A nanobody against endo-1,4-beta-xylanase Z

The binder covers a patch of helices and loops on its target, the bacterial enzyme endo-1,4-beta-xylanase Z. This surface mixes glycines and small hydrophobic side chains with acidic and basic ones. Every structure here is computed, and every outcome comes from comparing modelled interfaces, not from measurement.

Target sequence: MLRKMLPGTLALLMLMSGASIQAEEKAQSGKQGAAELKTTIPVNMDYLIYLPENYDEKEKWPLMLFLHGAGERGDNLDLVTVHGPPKLIKNGKQFPFIVVSPQCPKEQLWQPVELTALLNDIEKNYKVDKDRIYVTGLSMGGFGTWSLAAYTPYRFAALVPICGGGEKFWVKKIKHVPIWVFHGAKDGAVPLDRSQTLVDVLKKEKADVSFTIYPEAGHDSWTETYNNPEVYEWLLKQKRKPEKEVRAAEAKAEAERKAKREAAKKKK

Starting nanobody: QVQLQESGGGLVQAGGSLRLSCAASGNTDSLYLMGWYRQAPGKEREFVAAITRDGSPAYADSVKGRFTISRDNAKNTVYLQMNSLKPEDTAVYYCASNDFEYWGQGTQVTVSS

Modelled complex:
Amino acid sequence: MLRKMLPGTLALLMLMSGASIQAEEKAQSGKQGAAELKTTIPVNMDYLIYLPENYDEKEKWPLMLFLHGAGERGDNLDLVTVHGPPKLIKNGKQFPFIVVSPQCPKEQLWQPVELTALLNDIEKNYKVDKDRIYVTGLSMGGFGTWSLAAYTPYRFAALVPICGGGEKFWVKKIKHVPIWVFHGAKDGAVPLDRSQTLVDVLKKEKADVSFTIYPEAGHDSWTETYNNPEVYEWLLKQKRKPEKEVRAAEAKAEAERKAKREAAKKKK
Amino acid sequence: QVQLQESGGGLVQAGGSLRLSCAASGNTDSLYLMGWYRQAPGKEREFVAAITRDGSPAYADSVKGRFTISRDNAKNTVYLQMNSLKPEDTAVYYCASNDFEYWGQGTQVTVSS
């Protein structure tokens, strides 16, 4: 149930609806009080969508979400076609999956909550296989790939982050997701260690992570990656691990580590 | 730092052509997507065209088929060939690095009917 706050209100209002609700909890001069914000934020996001050949012949298709770099921000979707899958599609390439390529507004960054809203709408309106949603992106979109995955860690079947980065602490949340990371060794815009640091954490967690470093590439490590058919073949093999299955495997692994520690104590 | 300098603007009759140039100088290693925007009096600045270092172009719908963007990476220069010009193309044209928000000072294009 949505509740609306009056513009400029802040005025301190009142409710059950609101009459004399927790008056002792309201802020007053010289005192701290509890308050509440309940609101909605509209999401406006233009995107390109590609539907596979013979789309109507199947009930469900894998989906790739492609996140572009900082240069392609704006309000003109032709900019979205200058790199990656939408460029390849514009030039005649066919894919056996849906490709969704949103455009980030000027002066913004990719926001996981907005991308989630987009994906929810796409799943409602198109024949999406919810167990085969992939996320990929380059530069700013590489950062977006990492952050979106950590925001919804049980939603995606596989990730291909390219020349991006993210938060070391949160990357453990997606150790169960197959990830293939790409970066140029000579990247001066996003240094290689922005990917290496995350890969190191994931490898320590025994995650299914692969890391391809292009020894002579600068910032453009995405052109070679998206031209590599093995990337798409690898993606198509991946299937989402549902939260229940991931949590059960983690619980089993923890129980086995406990038993091993207890057995080692007894052999002392 | 990067500096962008436009040239090639001017007055032309409808149906005519102009070629704009944008020379980039300074630390240009990070200029992957460069382009052109334009602003007519009383209107918002709008996208015209952009091109990647590997030559992949993008165009606004209003200029497709009439304008061609190209790039000479050795000279750090981007060109906009404007053919079949219309009075509606009258504007100040700005060169920009879309990646890092560097902008030129603009060059006036005026298309008389």

Residues are numbered sequentially along each chain, without an antibody numbering scheme. All mutations are in the binder, and each mutant is built on, and compared with, the best design so far.

1. Binder P57, in CDR2, only grazes target V82 and K90. What happens to affinity for the target when P57D is introduced? Prediction: affinity falls sharply. The mutant has no reliable docked position, so its contacts cannot be read. Such light contacts hardly explain so large a loss; proline's restraint on the backbone may matter in this setting.

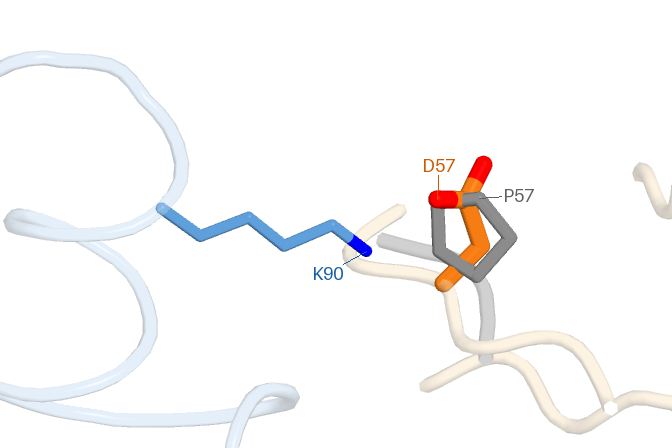
P57D near target K90, with the old side chain gray, the new one orange and target residues blue. Only one of the repeated predictions is pictured each time, with dashes for its possible hydrogen bonds; only those that persist from model to model count as bonds in the text.

2. Binder L33, in CDR1, rests against target G71, E72 and V82. Does L33H help or hurt? Prediction: it hurts badly. The model no longer places the binder with confidence. A flat, polar ring may fit poorly where leucine's aliphatic side chain lies. The starting design stays in place.

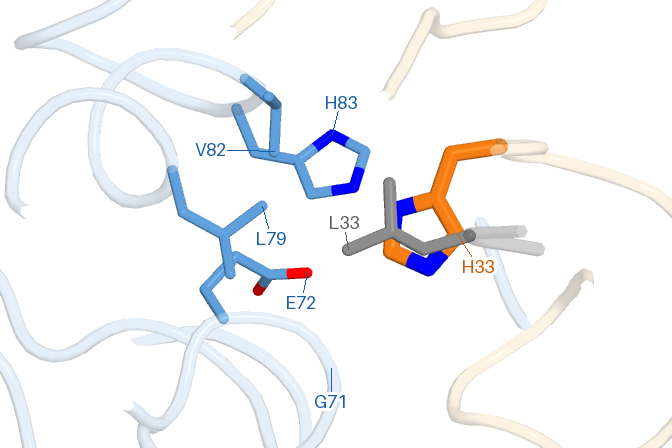
L33H with target G71, E72, L79, V82 and H83.

3. L33 again supplies the packing on target G71, E72 and V82, while binder Y59, in CDR2, hydrogen-bonds through its backbone to target D78. Does L33I/Y59R disrupt association with the target? Prediction: yes, severely. No dependable complex emerges. Isoleucine branches closer to the backbone than leucine and may crowd the site, but arginine arrives with it, so neither can be singled out.

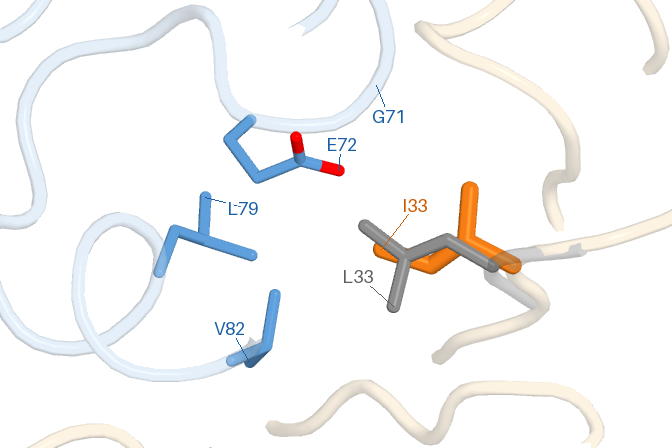
L33I, from the double mutant overlaid on the earlier pose, with target G71, E72, L79 and V82.

4. Binder D54, in CDR2, forms a salt bridge with target K87. Is complex formation favoured or disfavoured by D54V? Prediction: strongly disfavoured. The binder's placement becomes uncertain. Valine cannot pair with lysine's positive charge, which suggests that this salt bridge helps anchor CDR2.

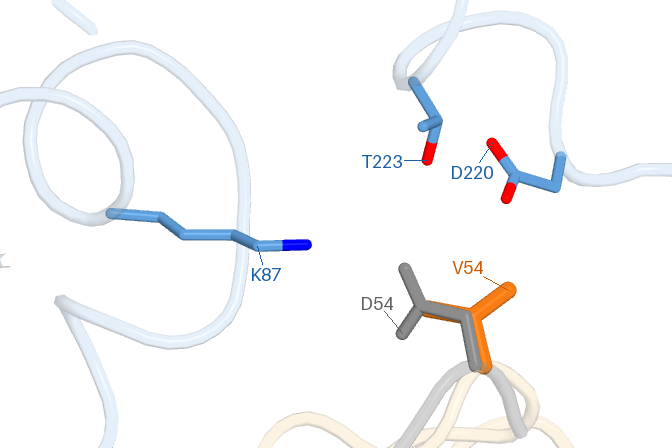
D54V overlaid on the earlier pose, with target K87, D220 and T223.

5. We return to binder L33 and its contacts with target G71, E72 and V82. After L33S, how well does this binder bind? Prediction: probably less well than before. The pose is again unreliable, though the decline is smaller than with histidine. Serine is presumably too short to span the surface that leucine covers.

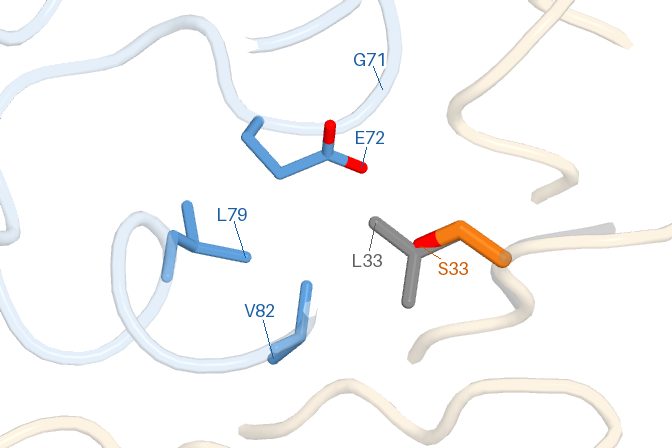
L33S with target G71, E72, L79 and V82.

6. Of the three target residues under binder L33, G71, E72 and V82, one is acidic. What happens to affinity with L33K? Prediction: affinity holds about steady. K33 trades leucine's packing for a salt bridge to E72 and a hydrogen bond to the G71 backbone. Elsewhere, binder E44 pairs with target K106, and binder D99 packs against G71 and hydrogen-bonds to its backbone. Against this, binder Y32 and N98 lose their hydrogen bonds, and binder T52 leaves target H83. Lysine's flexible reach and complementary charge seem to compensate without adding a net benefit, so L33 is kept.

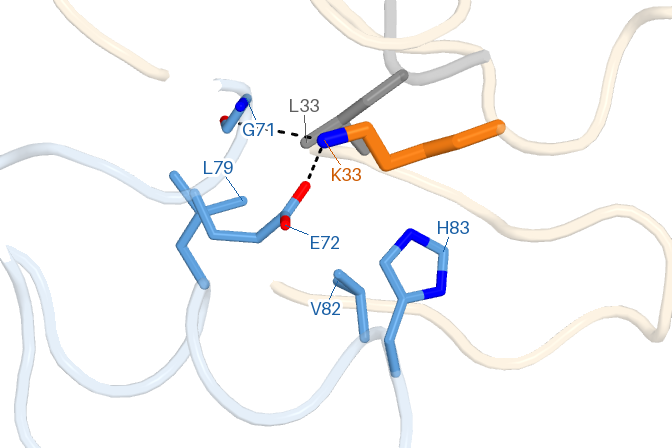
L33K with target G71, E72, L79, V82 and H83.

7. Binder Y59 makes its backbone hydrogen bond to target D78, and binder N98, in CDR3, lies against target G71 and hydrogen-bonds to its backbone. Does Y59K/N98Y help or hurt? Prediction: it hurts. The model cannot settle on a binding position. Lysine could in principle keep a backbone bond, whereas tyrosine adds considerable bulk beside G71, but this pair alone cannot tell us which matters.

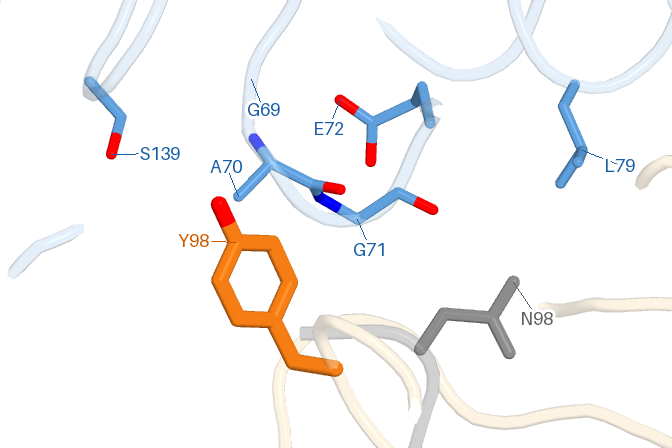
N98Y, from the double mutant overlaid on the earlier pose, with target G69, A70, G71, E72 and L79.

8. In CDR1, binder Y32 packs against target H219 and D220 and hydrogen-bonds to the H219 backbone, while L33 covers target G71, E72 and V82. Does Y32L/L33E disrupt association? Prediction: yes, it is badly disrupted. There is no trustworthy pose to inspect. Leucine lacks a side-chain hydrogen-bonding group, and glutamate would bring negative charge close to E72. Either or both could be responsible.

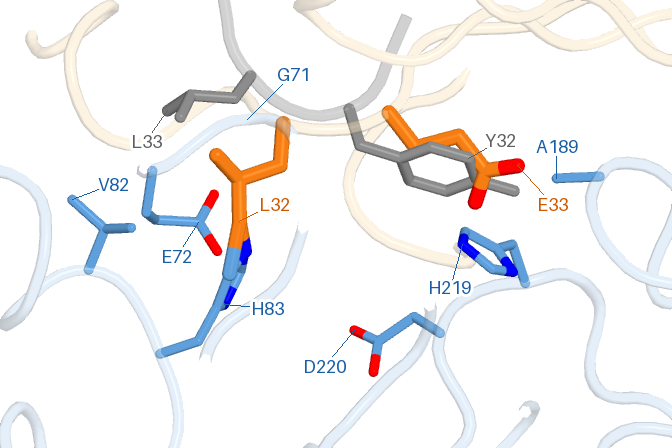
Y32L/L33E with target G71, E72, V82, H219 and D220.

9. Binder Y32 contacts target H219 and D220, and binder D54 pairs with target K87. Is complex formation favoured or disfavoured by Y32L/D54N? Prediction: heavily disfavoured. The docking is again uncertain. Asparagine keeps roughly aspartate's shape but drops its charge, so the result agrees with the reading of D54V, although Y32L prevents a clean test.

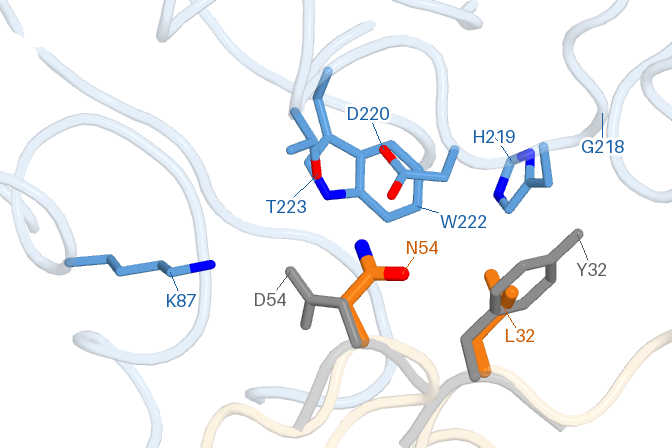
Y32L/D54N overlaid on the earlier pose, with target K87, H219, D220, W222 and T223.

10. Now take binder N98 alone, with its packing and hydrogen bond at target G71. After N98Y, how well does the binder bind? Prediction: probably less well than before. No convincing placement is found. This mutation is enough to cause a setback without Y59K, perhaps because the large ring cannot fit so close to the target's backbone. The starting sequence remains the best design so far.

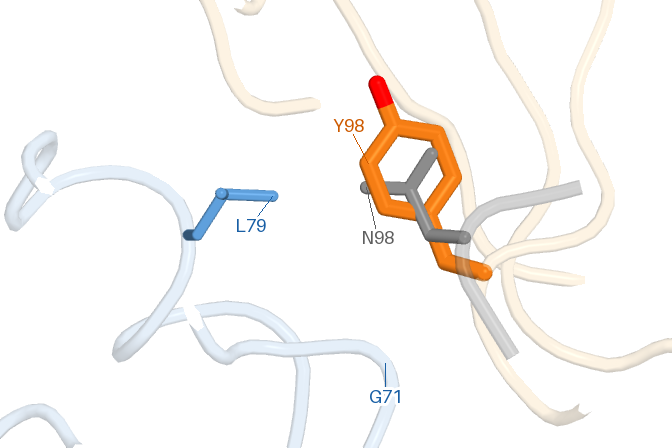
N98Y with target G71 and L79.

11. Binder Y32 lies against target H219 and D220, bonding to the H219 backbone, and binder P57 brushes target V82 and K90. What happens to affinity when Y32N/P57D is introduced? Prediction: affinity rises. N32 hydrogen-bonds to D220, and D57 makes a backbone hydrogen bond with K90. Binder S56 gains packing against V82, while binder K64 loses its salt bridge to target D78. A small amide may suit the acidic D220 better than a ring does. Recall that P57D alone is strongly unfavourable: its effect may depend on the change at 32, and Y32N is not tested alone. Both mutations are carried forward in the new best design so far.

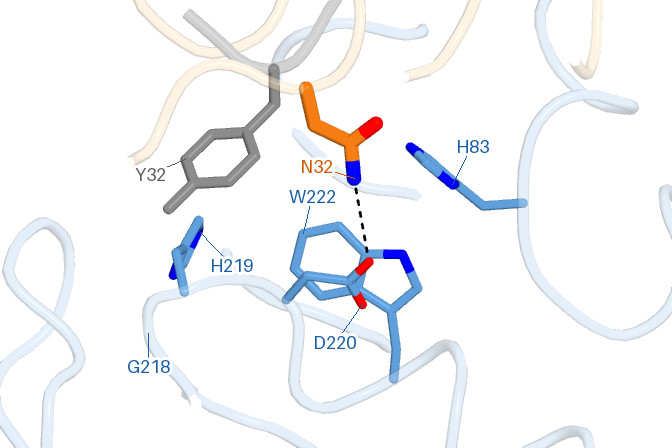
Y32N, from the double mutant, with target H83, G218, H219, D220 and W222.

12. Binder T28, in CDR1, has no persistent contact with the target. Does T28I help or hurt? Prediction: it helps. I28 has no lasting contact either, but its neighbour D29 now hydrogen-bonds to the backbone of target G188 and packs against target G218, while approaching the like-charged target D187. The benefit is probably indirect, perhaps through a change in how the loop sits. T28I is carried forward.

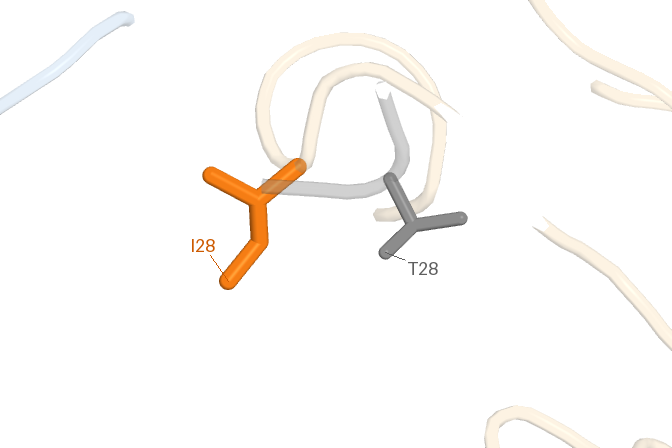
T28I, with no target residue close enough to be drawn.

13. Binder N98 still packs against target G71 and hydrogen-bonds to its backbone. Does N98P disrupt association? Prediction: no, association is promoted. P98 keeps the packing and gives up the hydrogen bond, which binder D99 now makes instead. Binder E44 gains a salt bridge to target K106, and the recent D29 contacts disappear. Asparagine's own bond is thus dispensable. Taken with N98Y, this suggests that the site wants a compact residue, and proline may also stiffen CDR3 in a useful shape. N98P is carried forward.

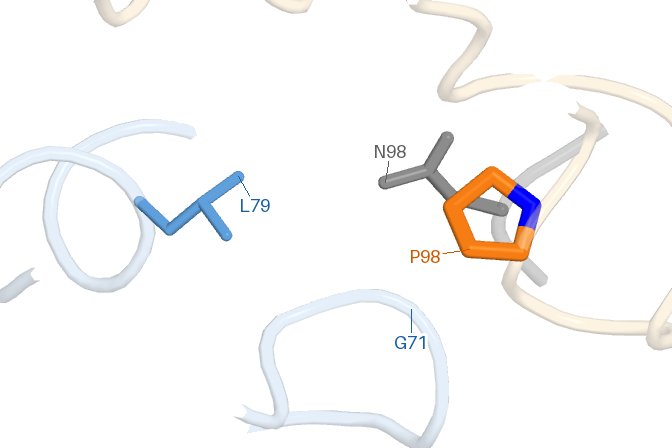
N98P with target G71 and L79.

14. Binder F100, in CDR3, sits against target A189. Is complex formation favoured or disfavoured by F100Q? Prediction: strongly disfavoured. Q100 finds no steady partner, and binder D99 loses both its bond to the G71 backbone and its proximity to target E72. The phenylalanine probably supplies hydrophobic packing that also holds the neighbouring residue in place, which a flexible, polar glutamine cannot do. F100 is kept.

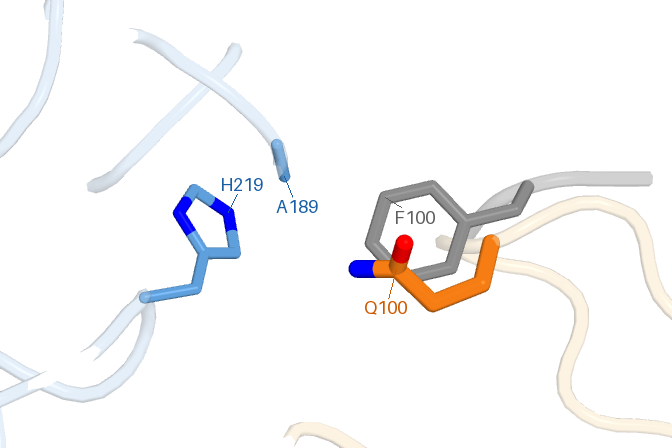
F100Q with target A189 and H219.

The best design overall is T28I/Y32N/P57D/N98P. It is predicted to bind far better than the starting nanobody, and its interface is modelled with confidence.

Final sequence: QVQLQESGGGLVQAGGSLRLSCAASGNIDSLNLMGWYRQAPGKEREFVAAITRDGSDAYADSVKGRFTISRDNAKNTVYLQMNSLKPEDTAVYYCASPDFEYWGQGTQVTVSS

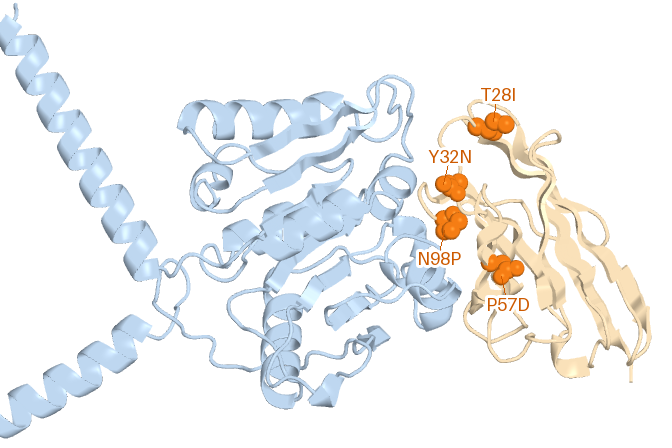
The whole final complex, with the target pale blue, the binder pale orange and the side chains that differ from the start as orange spheres.

What, then, does this target want from a binder? Around target G71, E72 and V82, the predictions favour leucine at binder position 33, with lysine an even trade. They favour a compact residue at 98, best of all proline, and phenylalanine at 100 against target A189. On the polar side, they favour aspartate at 54 facing target K87, and the combination of N32, bonded to target D220, with D57, bonded through the backbone to target K90. Isoleucine at 28 helps without a steady contact of its own.

In the final model, binder F47, T52, S56, A58 and Y59 add contacts along the target stretch from N76 to K87. Binder E44, K64 and E101 form salt bridges with target K106, D78 and R73, respectively, though none is tested by mutation. The predictions argue against histidine or serine at 33, an uncharged valine at 54, a bulky tyrosine at 98, a polar glutamine at 100, and P57D on its own.